The target was a tetratricopeptide repeat protein from Phormidium sp. CCY1219.

Target sequence: TGKIYKIANSRYMLGRCYGNLKQPETAISWYEQAVELYVEVKETKWALSGLEYLVNLYRELKQDERVISSYQRWLEIFRETGDRVAEYSCLYELARFQFNIQQYQDALSGFEAALQIAESLDEDTGKIYKIANSRYMLGR

Starting sequence of the 64-residue minibinder: SEKERRRRRLLPDFRSQLRSELRSLRAALRSGGISSSSIRRYLGAIADLADFYFDELKEVERDD

The predicted pose of the binder on its target:
């Protein structure tokens, strides 16, 4: 509730402080705790902000397995909450990372999955957009 | 703003191109004979296209 949100904010700020002090492992610990609380109270924007800092720190420390597992954990959460935009964003960012570490089969599968979600969203929300684009496509 | 309108008009083309390139790479991987450097180059171009498409799609979905 409100008390948990305030605790999460304090831990998030500690993560930022230790990041600025060049103590990445301590910063990671505080960010992990903050993100966990933000998810509990359904503060998705703050949870995503913390995830971005976390993943960047893991990448700086070359902890590839932790980067991948963080994205996978977040995918489960976004699927449970039904946040399709967060889901495809997470999939595409994981795929981009897997490409960068030369996991090409996993990267390809991730891009395909992200595109599939994005296409389903376009179909649901883009009927007006499809009408405009149909005129564009016919005017080739 | 004209730049933004031009980008939005191109979004379905990028989606179609991305799907086509992904299908082509998947087929090439199944057939074999493609080098590691060719995989890296082709997938790198796909990743750049994906970055553009998903970044633009996120902005459109958020505005809705």

All structures and outcomes here reflect computer predictions of the interface, not laboratory measurements.

The first design made L29I+G44T+A50H, one swap in binder helix 1 and two in helix 2. The parent, meaning the best design so far, was the starting sequence, which could not be placed reliably on the target. The swaps left predicted affinity about unchanged. The position remained uncertain, so no contacts could be assigned.

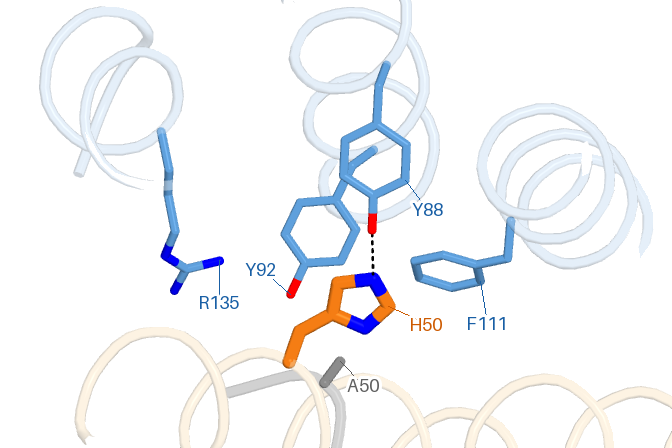
A50H near target Tyr88, Tyr92 and Phe111, with the parent overlaid on the new pose and the old side chain gray, the new one orange and target residues blue. Here and below, any dashes link polar atoms that lie close in one sampled model; a bond that most other predictions lack is treated as absent in the text.

R40A+A47M+A50H changed helix 2 of the same unplaced parent. This variant was predicted to bind better and became the parent. Ala40 lay against target Tyr104, Met47 against target Arg96, Phe99 and Phe111, and His50 against target Tyr88, Tyr92 and Phe111, hydrogen-bonding to Tyr88. Larger side chains at 47 and 50 plausibly filled out this aromatic surface, but no swap was isolated, and His50 had not sufficed in the previous combination.

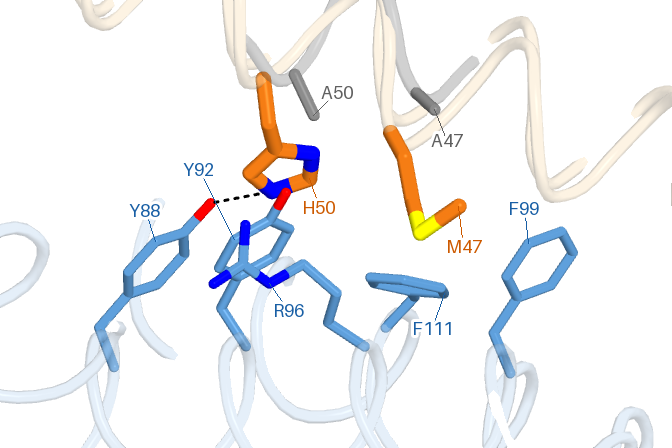
A47M+A50H among target Tyr88, Tyr92, Arg96, Phe99 and Phe111, with the parent overlaid on the new pose.

In R7M+F54I+E61A, Arg7 of helix 1 had touched target Thr125, while in helix 2 Phe54 had met target Ile131 and Arg135, and Glu61 target Tyr129. The computed verdict was far worse. The binder no longer had a dependable pose, and the cause could not be pinned on one swap.

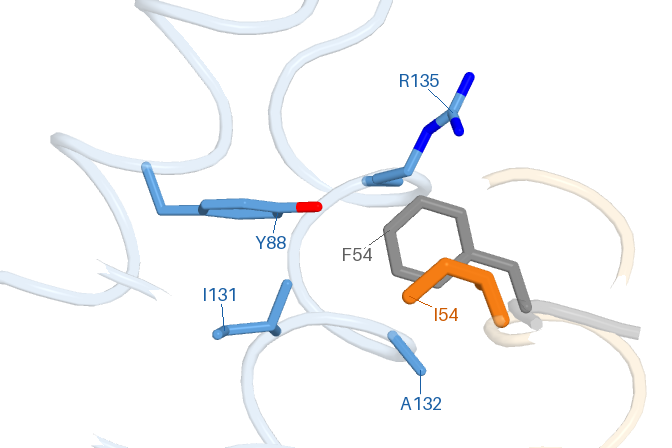
F54I beside target Tyr88, Ile131, Ala132 and Arg135.

L22I altered a helix 1 leucine resting on target Phe111, Glu112 and Leu115. With it, the modelled binder held the target far more firmly, and the swap was kept. Ile22 had the same neighbors, while binder Met47 gained target Tyr92 and binder Leu57 gained target Tyr129. Isoleucine branches closer to the backbone and may have seated the helices better, though the contacts hardly explained so large an effect.

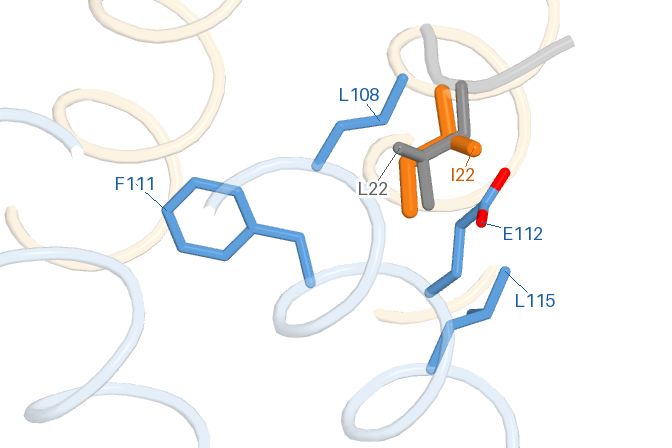
L22I against target Leu108, Phe111, Glu112 and Leu115.

R19Y replaced a helix 1 arginine that lay on target Leu115 and formed a salt bridge with target Glu119. The prediction was a large regression from the parent. Tyr19 still touched Leu115, but the salt bridge was gone, and binder Arg15 lost target Ala118. New helix 2 contacts with target Tyr88 and Tyr92 did not compensate, suggesting that the charge pair helped anchor helix 1.

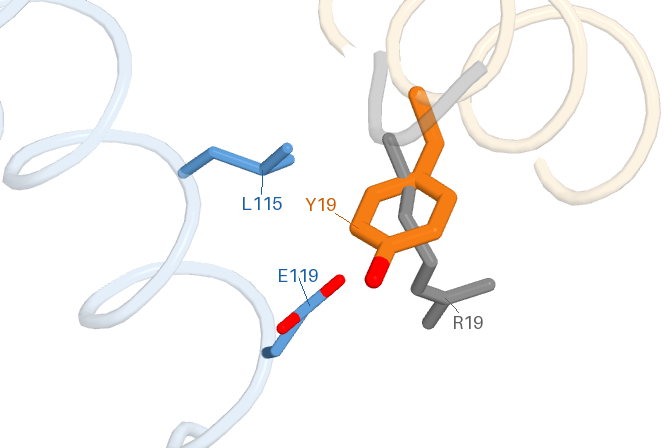
R19Y beside target Leu115 and Glu119.

R15H lay one turn earlier. Arg15 had hydrogen-bonded to the target backbone at Ala118 and Leu121, touched target Glu119 and paired with target Glu123. The variant showed a large loss in expected affinity. The binder shifted, His15 bonded to target Asp122 instead, and contacts with target Tyr88, Leu108 and Phe111 were lost elsewhere. Shorter and mostly uncharged, histidine probably could not reproduce arginine's network.

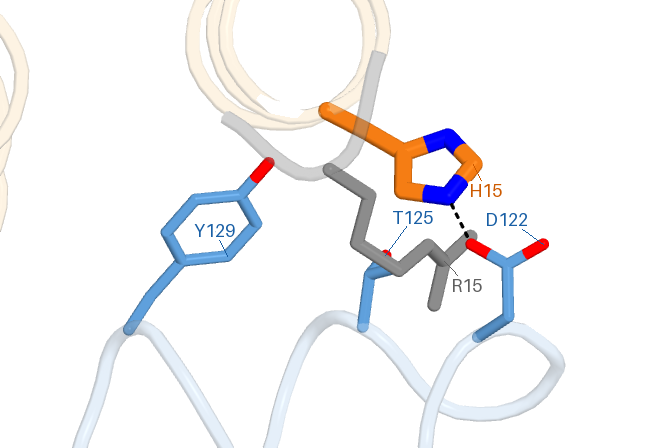
R15H near target Asp122, Thr125 and Tyr129, with the parent overlaid on the new pose.

R26A+F54L touched both helices. Arg26 had lain on target Leu108 and paired with target Glu112, and Phe54 had rested on target Ile131, Ala132 and Arg135. The swaps lowered predicted affinity sharply, leaving no reliable placement. Losing the salt bridge, the aromatic ring or both could have been responsible.

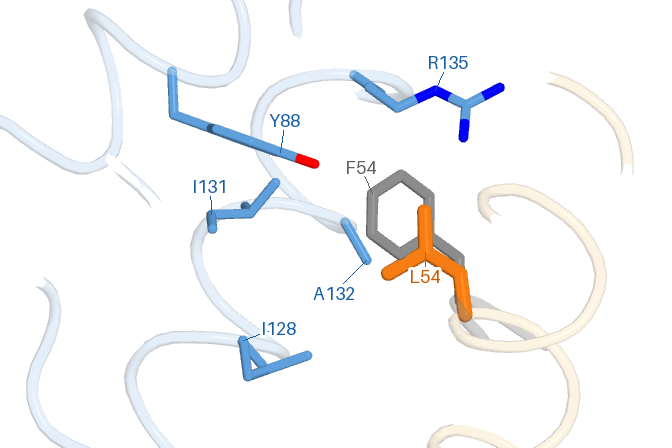
F54L near target Tyr88, Ile128, Ile131 and Arg135.

In F14D+L57Y, Phe14 of helix 1 had met target Tyr88, and Leu57 of helix 2 target Ile128, Tyr129 and Ala132. This interface was computed to bind far worse, and its pose became uncertain. Aspartate would be a poor substitute in an aromatic contact, and tyrosine may have crowded the target loop, but the effects were not separated.

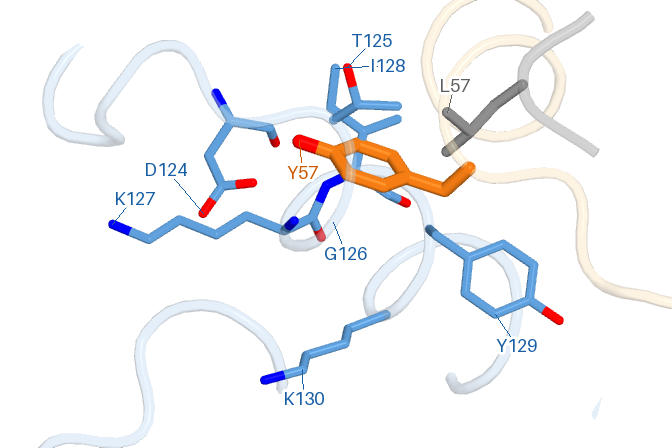
L57Y by the target loop from Asp124 to Lys130, with the variant overlaid on the parent's pose.

L11Y+P12R changed neighbors in helix 1, where Leu11 had touched target Ile128 and Pro12 had only grazed target Glu123. The prediction came out better, and both swaps were carried forward. Tyr11 hydrogen-bonded to the backbone of target Ala118 and lay against target Glu123, Gly126 and Ile128, while Arg12 met Glu123. Binder Arg8 gained a salt bridge to target Asp124 and binder Tyr53 a bond to the Ile128 backbone, although some helix 2 contacts lapsed. Tyrosine's reach, added positive charge by an acidic loop and removal of a helix-disrupting proline could each have helped.

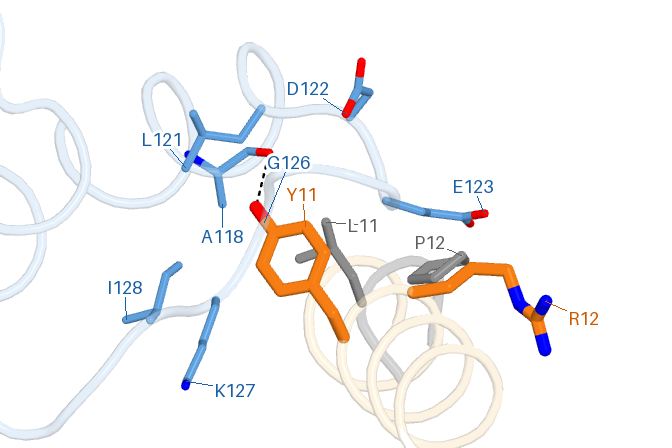
L11Y+P12R beside target Ala118, Glu123, Gly126 and Ile128.

R7T+R19Y+F54G came next. Arg7 had bonded to the target backbone at Asp124 and Gly126, Arg19 had paired with target Glu119, and Phe54 now lay on target Tyr92, Ile128, Tyr129 and Lys130. With these swaps, the modelled binder held the target far less firmly. It moved, and none of the new residues kept a lasting contact. R19Y had already been costly alone, so the other swaps' share was unclear.

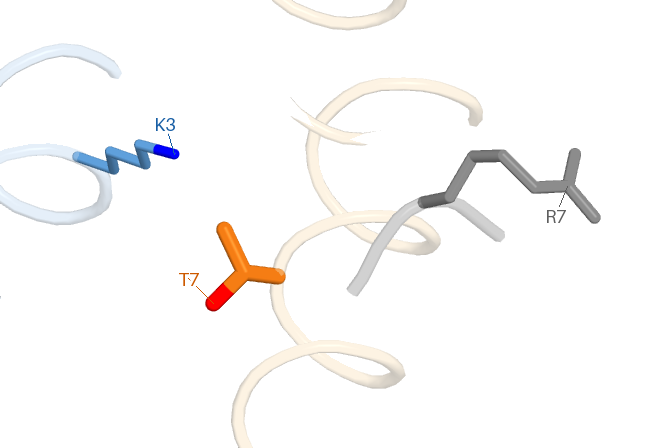
R7T near target Lys3, with the parent overlaid on the new pose.

Y11H+L43I replaced the tyrosine bonded to target Ala118 and a helix 2 leucine nestled among target Phe99, Tyr104, Leu108 and Phe111. The computed result fell far below the parent. Of its former partners, His11 kept only Ile128, while Ile43 lost Leu108. Binder Arg8, Arg12 and Arg15 also lost contacts around the acidic loop. Shorter reach at either position may have loosened the fit.

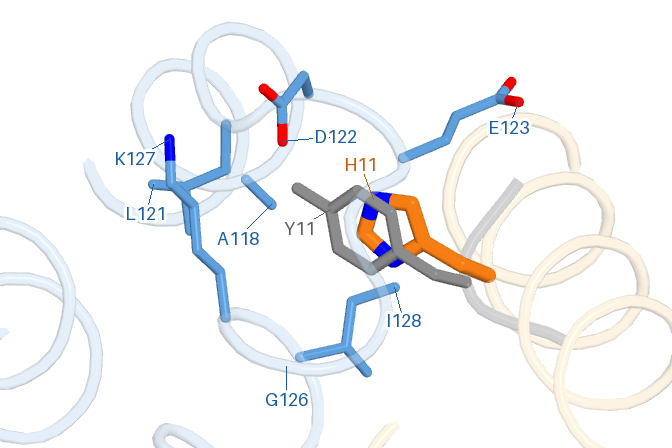
Y11H beside target Ala118, Glu123, Gly126 and Ile128.

R7M+A40E changed the arginine bonded to the target loop's backbone and an alanine touching target Phe99 and Tyr104. The variant showed essentially no change in expected affinity, and the parent stayed. Met7 traded the hydrogen bonds for packing on target Thr125 and Tyr129, while Glu40 kept alanine's partners. Both positions seemed tolerant here, unless opposing effects cancelled.

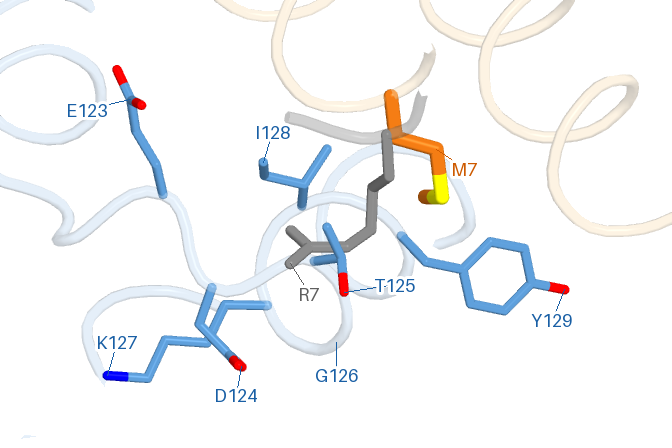
R7M along the target loop from Glu123 to Tyr129.

In R26A+M47K, Arg26 had paired with target Glu112, and Met47 had covered target Tyr92, Arg96, Phe99 and Phe111. The swaps cut predicted affinity steeply. The pose shifted, Ala26 touched target Leu108 with no salt bridge, and Lys47 only brushed Tyr92 and Arg96. A positive charge probably suited this aromatic patch beside an arginine poorly, though R26A may also have contributed.

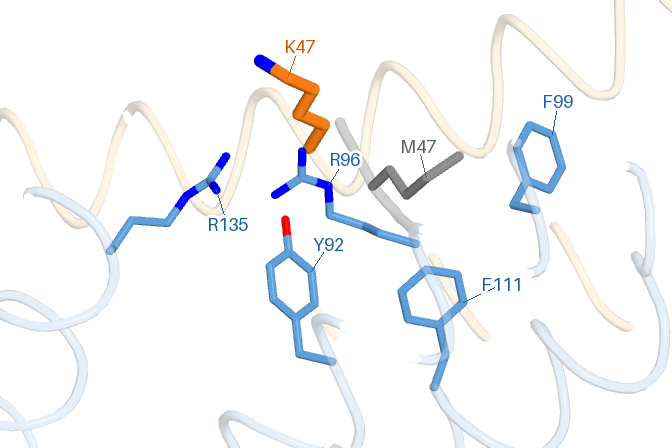
M47K near target Tyr92, Arg96, Phe99 and Phe111.

R15L+F54I replaced the arginine linking target Ala118, Leu121 and Glu123, and the phenylalanine between target Tyr92 and the loop. This variant was predicted to bind worse. Leu15 still touched target Ala118 and Glu119 but made no polar bonds, and Ile54 found no consistent partner. As with histidine, losing arginine's network at 15 was a likely cost, here mixed with loss of the ring at 54.

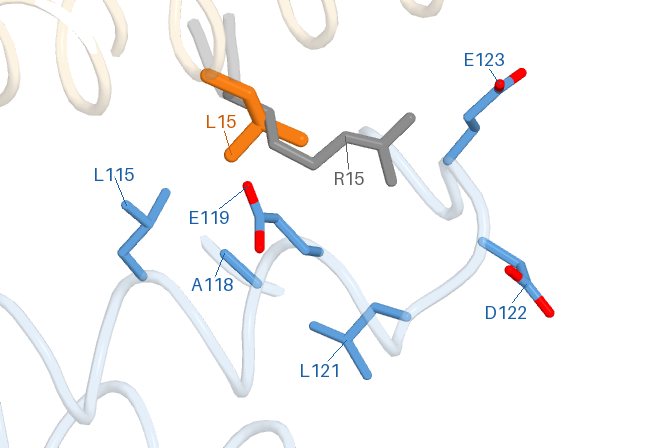
R15L beside target Ala118, Glu119, Leu121 and Glu123.

I22T+I46M changed one isoleucine in each helix. Both had touched target Phe111, and Ile22 also target Glu112 and Leu115. The computed call was far worse, with no trustworthy pose. Small, polar threonine may have weakened the hydrophobic contact, or methionine may have disturbed the packing around Phe111.

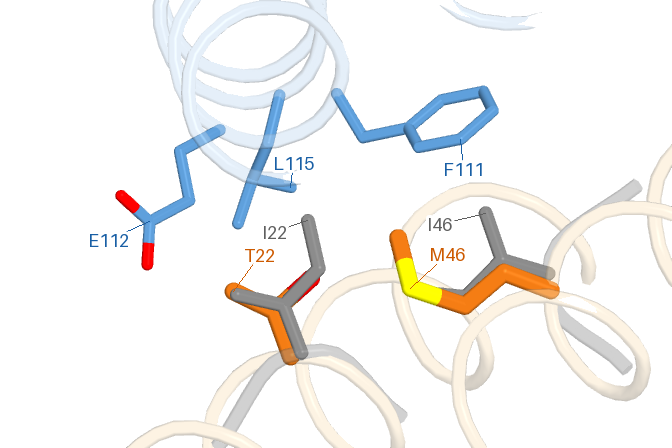
I22T+I46M around target Phe111, Glu112 and Leu115.

F14I+F54L replaced the phenylalanines resting on target Tyr88 and on target Tyr92 and the loop, respectively. The modelled binder held the target much less firmly. It shifted, Ile14 had no stable contact, and Leu54 met target Tyr88 and Tyr92 but left the loop. Hydrophobicity alone apparently could not replace both rings.

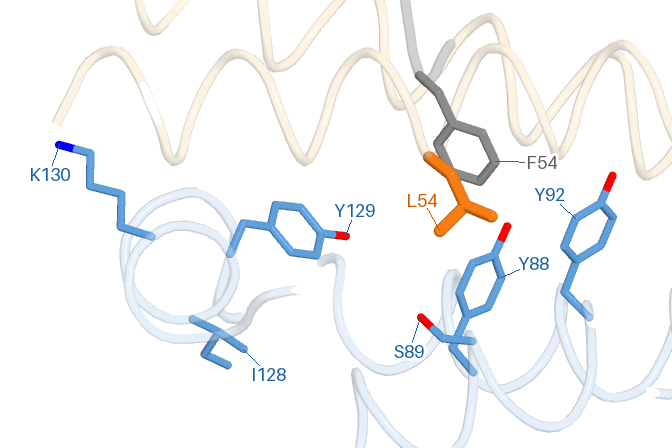
F54L among target Tyr88, Tyr92, Ile128, Tyr129 and Lys130.

The best design combined R40A+A47M+A50H, L22I and L11Y+P12R. It had a confidently modelled interface and was predicted to bind far better than the start.

Final sequence: SEKERRRRRLYRDFRSQLRSEIRSLRAALRSGGISSSSIARYLGAIMDLHDFYFDELKEVERDD

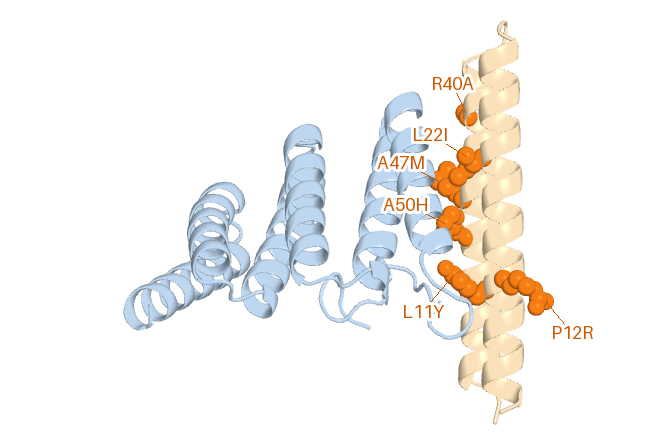
The final complex, with the target pale blue, the binder pale orange and side chains that differ from the start as orange spheres.

The predictions favored a binder that served two kinds of surface. On the target's helical face, from Tyr88 to Leu115, they favored close hydrophobic packing, with binder Ile22, Leu43, Ile46 and Met47 around target Phe111, and binder Phe14 and His50 on target Tyr88. Binder Phe54 spanned target Tyr92 and the loop. Every design replacing it fared worse, though each carried other swaps.

Along the target's acidic stretch, the predictions favored long, positive side chains: binder Arg26 for Glu112, Arg19 for Glu119, Arg15 for Glu123 and Arg8 for Asp124. Binder Tyr11, Arg15 and Tyr53 added hydrogen bonds to the target backbone. Single swaps gave the clearest support for Ile22, Arg15 and Arg19, while binder positions 7 and 40 appeared more forgiving. The predictions argued against replacing Arg15 or Arg19 and, less directly, against shortening Tyr11, removing the rings at 14 and 54, or putting polar or charged side chains at 14, 22 and 47.